Side-chain changes in a nanobody against an Achromobacter AlpA family regulator

The starting design is a nanobody (VHH) that sits mainly along a helix near the C-terminus of its target, an AlpA family transcriptional regulator from Achromobacter. All structures here are computed models, and the binding outcomes are predicted from them rather than measured.

Starting design: QVQLQESGGGLVQSGGSLRLSCAASRNLRGFVLMGWYRQAPGNQRELVASIEIFGATKYVDSVKGRFTISRDIAENTVYLQMNSLNPEDTAVYYCKGFGPVRGSLEEYWGKGTQVTVSS

Target: MLEPDMPPSYPPRLIAIEDVRRILGLKNSAIHAKVASGELPAPIKFGESRRAAARWIESEIACYVMAKAAARRVFNAAPSDETA

Folding the sequences together gives this model.
Amino acid sequence: MLEPDMPPSYPPRLIAIEDVRRILGLKNSAIHAKVASGELPAPIKFGESRRAAARWIESEIACYVMAKAAARRVFNAAPSDETA
Amino acid sequence: QVQLQESGGGLVQSGGSLRLSCAASRNLRGFVLMGWYRQAPGNQRELVASIEIFGATKYVDSVKGRFTISRDIAENTVYLQMNSLNPEDTAVYYCKGFGPVRGSLEEYWGKGTQVTVSS
């Protein structure tokens, strides 16, 4: 069977907050604030309790980094866009 | 291929409001960054606002407090709400998206929609 137009990362790798800290260079409090504001995707919870283990999809963290790099490029361009 | 289509432009009086829409031919989650640009006659195309894949927004100073970028994931549409318009906002407005394709980010542009603000 041909693969449909699926995301490239299968199966998705799940990572803990320790890995998110290392990838982003942020402390736990900053990561939680970004999740609360919607800037960073919310983790997947393993269980129904409020204290259930939480994991992030690694590719979504990578997409977050790419989004920040793209935003840096468009907002830190020369004072006038010199070329289209 | 990915297509972006703007709509909602038109003629509006100074002080008025207008909402632009940018419909995407694929899921918005396929764009790590989307944004609105504008180009007045004789000027360079300039950034107006951006929205990141997970919702973070940013604006250039000239539109802060007046313009709001937003999106509806279910409708695959990005919006620009423009309030307190003045004649200097007159321009063709373009939607732009950055999406990963085979390990690189590709840029996609819409065809533009004209916004004209009369005094």

Numbering is sequential along each chain, and residues belong to the nanobody unless assigned to the target. In CDR1, Val32 and Leu33 cover target Cys63, Met66, Ala67, Ala70 and Ala71. In CDR2, Phe54 lies among target Pro41, Glu60 and Tyr64, and Glu52 forms a salt bridge with target Lys68. Leu47, Ser50 and Lys58 gather around target Phe75. In CDR3, Phe98 meets target Val74, and Glu107 pairs with target Arg73.

Variant 1 changes Ser50 to His, Ile53 to Asn, Ala56 to Pro and Phe98 to Ile, and is predicted to weaken binding greatly. The original residues touch target Phe75, Cys63, Glu39 and Val74, respectively. The variant cannot be placed reliably, so its contacts are unknown, but histidine may crowd target Phe75.

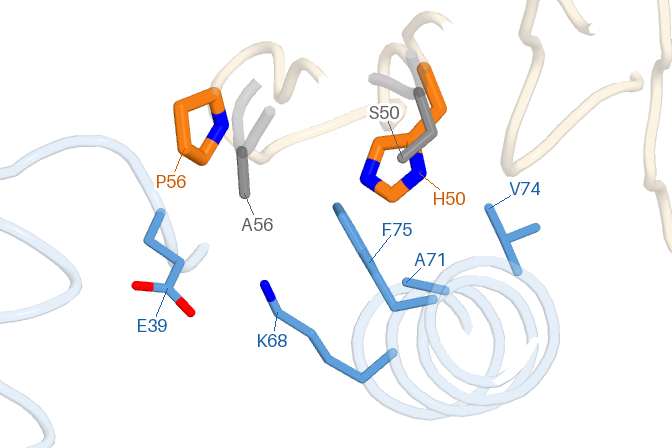
Ser50 to His and Ala56 to Pro, with old side chains gray, new ones orange, and target residues, including Glu39 and Phe75, blue. Each close-up shows one of several predicted models, with close polar atoms joined by dashes; some don't hold up in repeat predictions, and the text doesn't count them.

Variant 2, Leu33 to His with Gly55 to Arg, is also predicted to weaken binding greatly, and its position is uncertain. Histidine brings polarity to the nonpolar patch at target Ala70 and Ala71, while arginine may not fit where glycine grazes target Gly38.

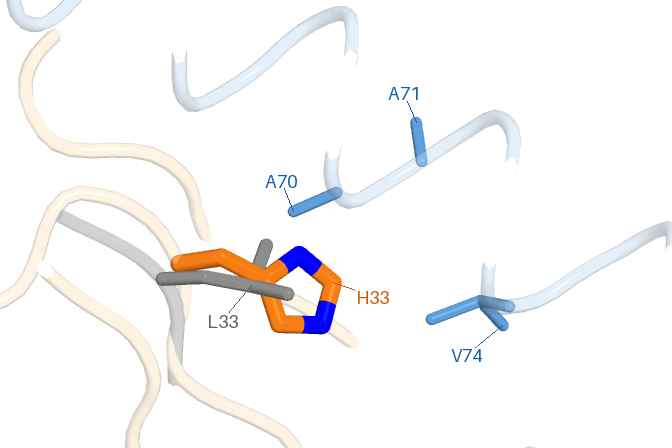
Leu33 to His beside target Ala70, Ala71 and Val74.

Variant 3 combines Glu52 to Leu, Phe54 to Arg, Ala56 to His and Phe98 to Gly, and predicted binding weakens sharply. No dependable arrangement emerges, plausibly because two aromatic contacts and the charge partner of target Lys68 disappear together.

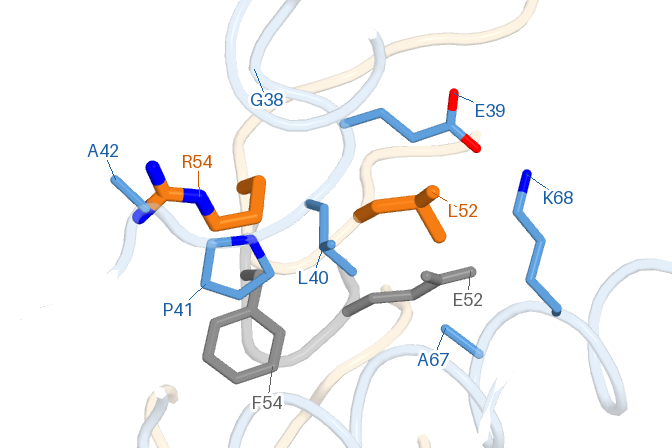
Phe54 to Arg and Glu52 to Leu near target Pro41, Ala67 and Lys68.

Variant 4 changes Pro100 to Met and is predicted to strengthen binding. Proline makes no lasting contact, whereas the flexible, nonpolar methionine reaches target Met66. Nearby, Phe98 gains target Ala70 and Leu105 gains target Met66 and Ala70, although Leu33 loses target Ala71. Replacing the rigid proline may let CDR3 settle against the helix. This becomes the best design so far, and Met100 is carried forward.

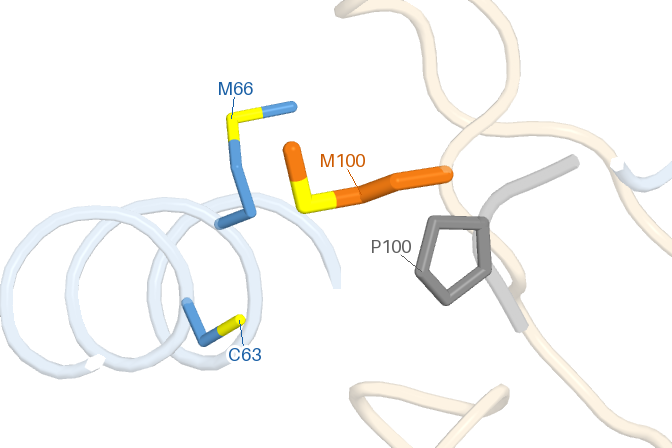
Pro100 to Met beside target Cys63 and Met66.

In variant 5, Asn27 to Phe, Ser50 to Asp, Ile53 to Ser and Val101 to Ile are predicted to weaken binding greatly. Placement is unreliable. Since Asn27 and Val101 hardly engage the target, likelier causes are a charge beside target Phe75 and less nonpolar cover for target Cys63.

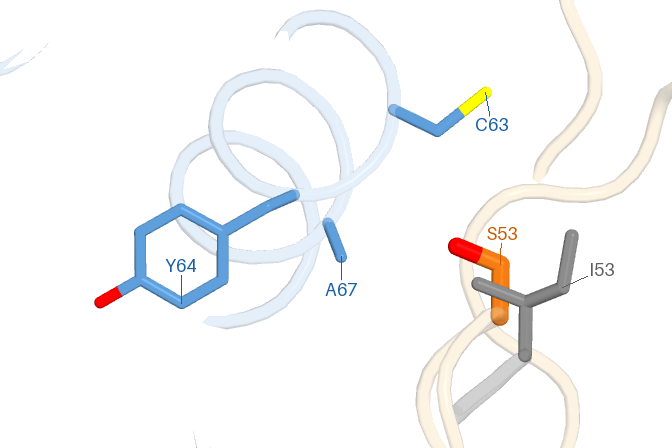
Ile53 to Ser beside target Cys63, Tyr64 and Ala67.

Variant 6, Leu105 to Phe, is predicted to weaken binding. Leucine contacts target Met66, Ala69, Ala70 and Arg73, and the ring keeps all but Ala69. The nanobody shifts, with Phe98 losing target Ala70 and Leu33 regaining target Ala71. The larger side chain may fit poorly among its present neighbors.

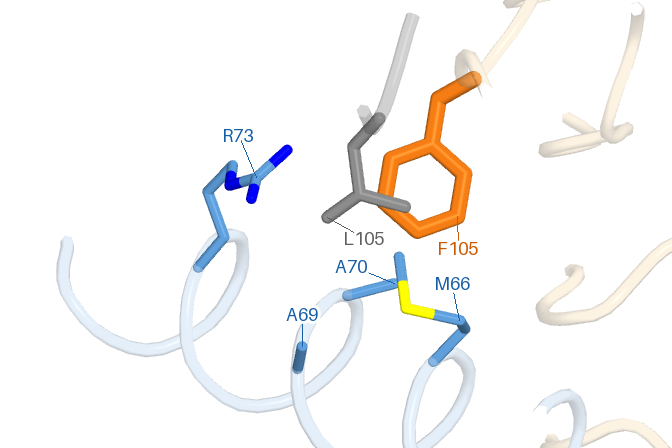
Leu105 to Phe beside target Met66, Ala69, Ala70 and Arg73.

Variant 7 changes Gly30 to Ala, Leu33 to Asn, Leu105 to Ile and Tyr108 to Gln, and modeled binding is much weaker, with no settled position. Of the replaced residues, only the leucines make steady contact. A polar amide against target Ala70 and Val74 is one likely cost.

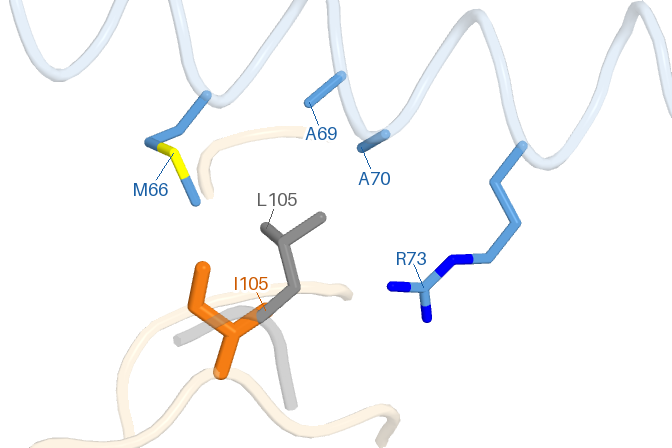
Leu105 to Ile, overlaid on the earlier design's pose, near target Met66, Ala69, Ala70 and Arg73.

Variant 8, with Phe54 to Tyr, Lys58 to Met, Val101 to Phe and Tyr108 to Ile, is predicted to weaken binding severely. Its contacts are unresolved. Phe54 fits among target Pro41, Glu60, Cys63 and Tyr64, where an added hydroxyl may lack room, though replacing Lys58 beside target Phe75 could also matter.

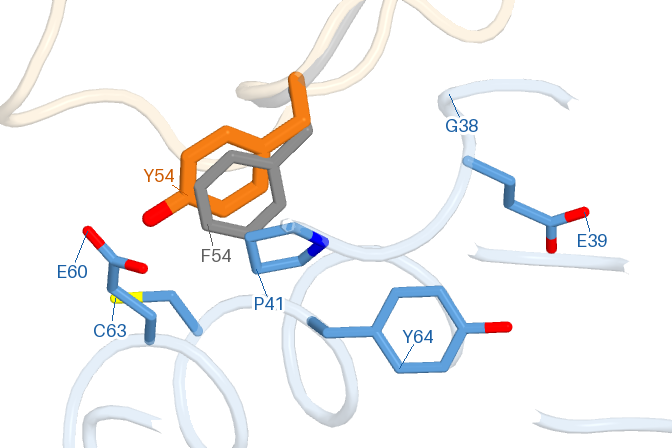
Phe54 to Tyr, overlaid on the earlier design's pose, near target Pro41, Glu60, Cys63 and Tyr64.

Variant 9 changes only Glu52 to Trp and is predicted to weaken binding greatly. Glutamate lies against target Ala67 and pairs with target Lys68. Tryptophan cannot form that salt bridge and is probably too bulky here, which would explain why the nanobody finds no clear seat.

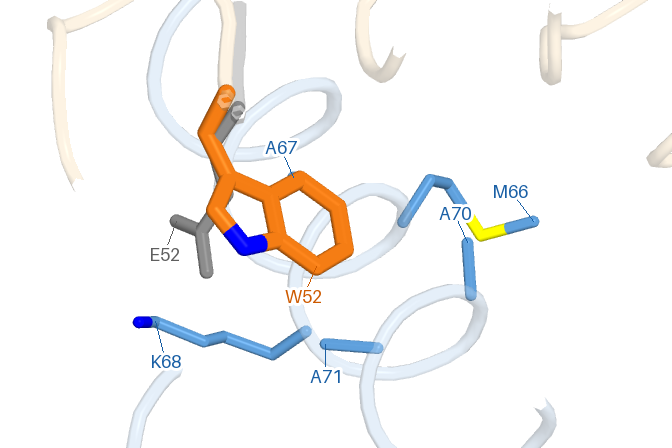
Glu52 to Trp, overlaid on the earlier design's pose, near target Ala67, Lys68 and Ala71.

With Leu33 to Lys and Leu105 to Ile, variant 10 has far weaker predicted binding and an uncertain placement. Lysine would bury a charge against target Ala70 and Val74, and isoleucine's different branching may disturb the fit around target Met66.

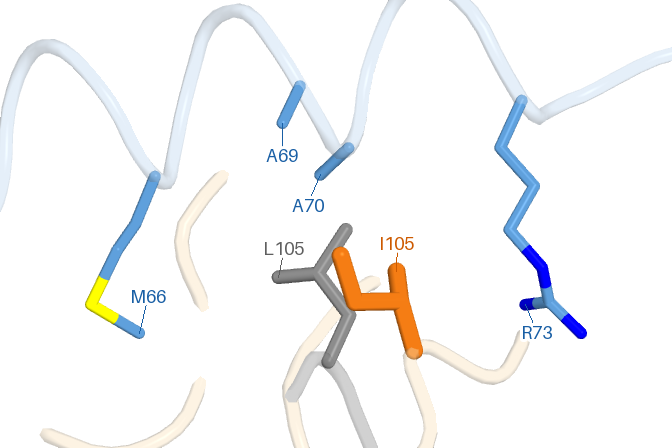
Leu105 to Ile beside target Met66, Ala69, Ala70 and Arg73.

Variant 11 combines Leu33 to Trp, Phe54 to Lys, Tyr59 to Leu and Phe98 to Ile, and is predicted to weaken binding greatly. The complex is poorly defined. Bulk over target Ala70 and loss of the ring beside target Tyr64 are both plausible causes.

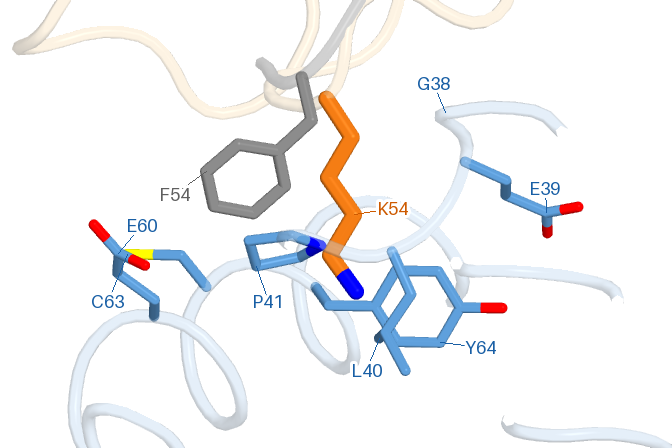
Phe54 to Lys, overlaid on the earlier design's pose, near target Pro41, Glu60 and Tyr64.

In variant 12, Leu33 to Phe, Ser50 to Phe, Phe54 to Trp and Leu105 to Tyr sharply weaken predicted binding. No trustworthy placement results. Each change enlarges a residue already touching the target, so together they may hold the nanobody off the helix.

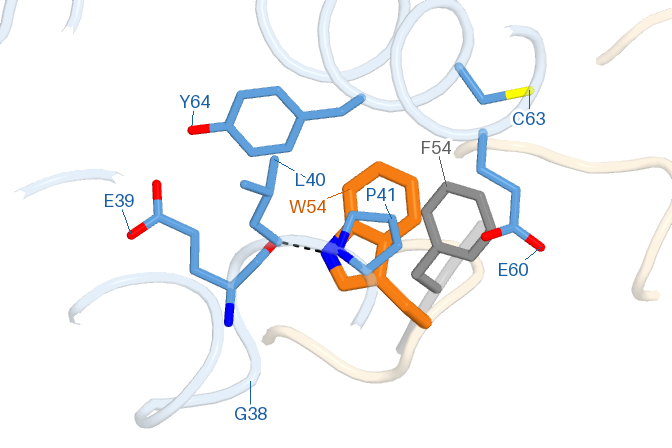
Phe54 to Trp beside target Pro41, Glu60, Cys63 and Tyr64.

Variant 13, Leu33 to Ile with Arg102 to Thr, is predicted to weaken binding greatly, leaving the interface unresolved. Arg102 has no regular target partner, so suspicion falls on position 33, where target Ala70 and Val74 may need leucine's shape as well as its hydrophobicity.

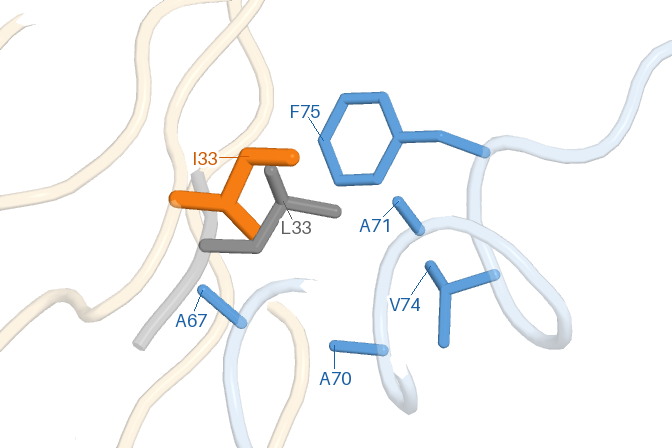
Leu33 to Ile beside target Ala70, Ala71 and Val74.

Variant 14 changes Ser50 to His, Phe54 to Leu, Gly103 to Ala and Glu107 to Thr, and computed binding is much weaker. Its new contacts cannot be assigned. Threonine forfeits the salt bridge to target Arg73, leucine offers target Tyr64 less surface, and histidine may again crowd target Phe75.

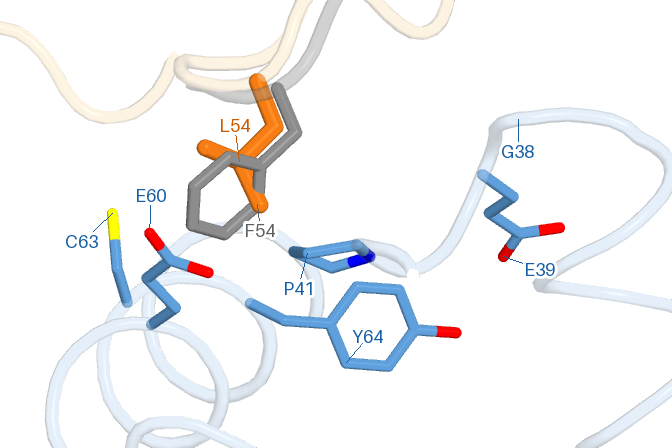
Phe54 to Leu beside target Pro41, Glu60, Cys63 and Tyr64.

Variant 15 combines Lys58 to Arg, Phe98 to Ile, Leu105 to Phe and Glu107 to Asp, and is predicted to strengthen binding. Arg58 still touches target Phe75, and Asp107 preserves the salt bridge to target Arg73. Ile98 keeps target Ala70 but releases target Val74, while Phe105 covers target Met66, Ala69, Ala70 and Arg73. The nanobody shifts: Leu33 regains target Ala71, Ile53 loses target Cys63, and Lys96 approaches the similarly charged target Arg73. Because Phe105 alone is unfavorable, the smaller residues at 98 and 107 may make room for it, though no single change can be credited. All four are kept in the best design so far.

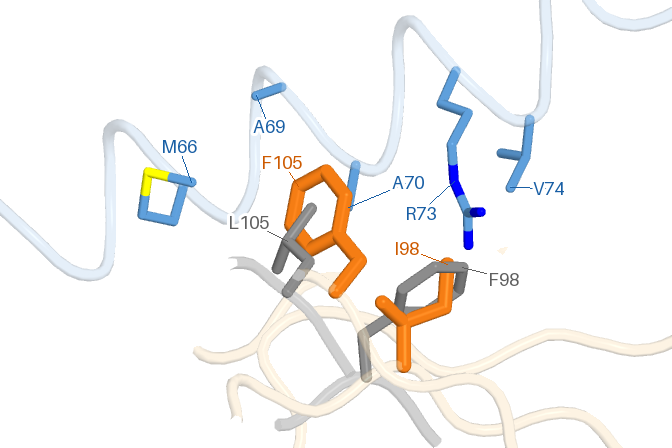
Leu105 to Phe and Phe98 to Ile near target Met66, Ala69, Ala70, Arg73 and Val74.

Variant 16 changes Glu52 to Pro and is predicted to weaken binding. Proline only brushes target Ala67 and loses the salt bridge to target Lys68. The nanobody moves, and Leu33 parts from target Ala71. As with tryptophan, the missing charge pair is a likely cause.

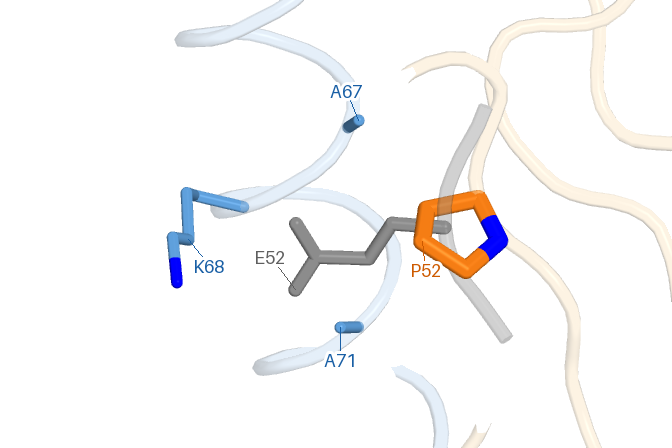
Glu52 to Pro beside target Ala67, Lys68 and Ala71.

In variant 17, Leu33 to His and Ile98 to Tyr are predicted to weaken binding greatly, and the orientation is doubtful. Both original side chains rest on target Ala70, whose methyl group probably suits them better than polar rings.

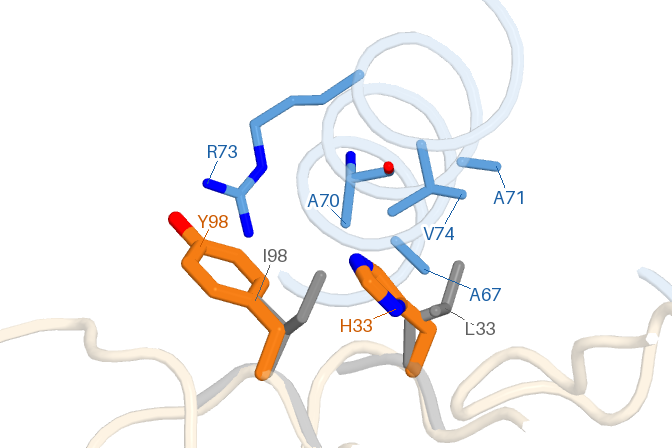
Leu33 to His and Ile98 to Tyr, overlaid on the earlier design's pose, near target Ala70, Ala71 and Val74.

Variant 18, Arg102 to Leu, leaves predicted binding essentially unchanged. Neither side chain consistently reaches the target, and the change is not kept.

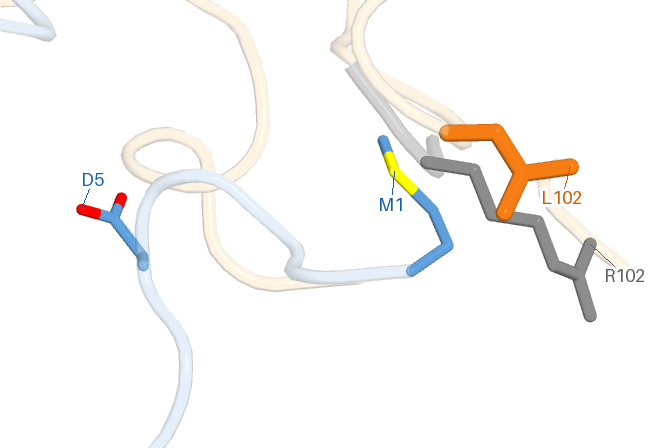
Arg102 to Leu with target Met1 and Asp5.

Variant 19, Ser50 to Ala with Ala56 to Thr, is predicted to strengthen binding. Alanine retains the contact with target Phe75 and, lacking a hydroxyl, may suit that ring better. Thr56, like the alanine before it, only skims target Glu39 and Lys68. Elsewhere, target Glu82 gains a hydrogen bond and close contact with Tyr37, plus a salt bridge with Lys96. The local contacts do not explain those gains or show which change matters. Both changes are kept.

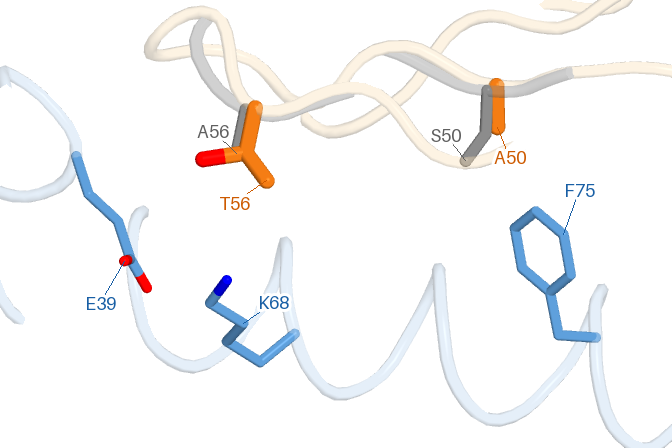
Ala56 to Thr and Ser50 to Ala near target Glu39, Lys68 and Phe75.

Variant 19 is the best design overall and is predicted to bind far more strongly than the start, with a confidently modeled interface. It carries Ala50, Thr56, Arg58, Ile98, Met100, Phe105 and Asp107.

Final design: QVQLQESGGGLVQSGGSLRLSCAASRNLRGFVLMGWYRQAPGNQRELVAAIEIFGTTRYVDSVKGRFTISRDIAENTVYLQMNSLNPEDTAVYYCKGIGMVRGSFEDYWGKGTQVTVSS

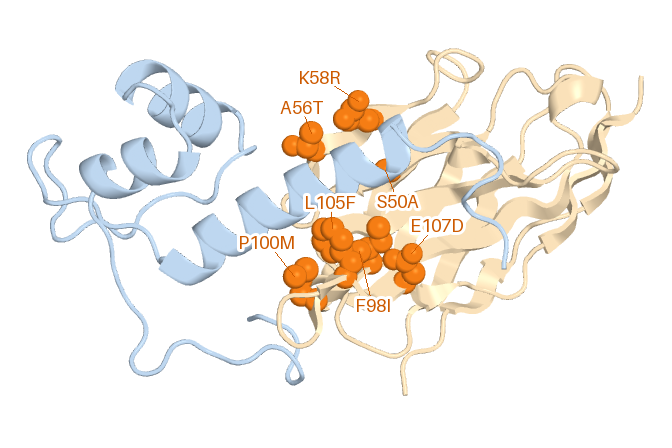
The whole final complex, with the target pale blue, the nanobody pale orange, and side chains that differ from the start as orange spheres.

The predictions favor a closely fitted nonpolar surface along the target helix. Val32, Leu33, Ile98, Met100 and Phe105 cover the face from target Met66 to Val74. Among these, only Met100 shows a benefit in isolation, and Phe105 is favored only with accompanying changes. Phe54 supplies a ring beside target Pro41 and Tyr64, while Leu47, a small residue at 50 and a long basic one at 58 surround target Phe75. Acidic residues at 52 and 107 pair with target Lys68 and Arg73, and Tyr37 and Lys96 engage target Glu82.

The predictions disfavor replacing Glu52. They also argue against replacing Leu33 or Phe54, even conservatively, making position 53 polar, or adding bulk or charge at 50, although that evidence comes entirely from combined changes.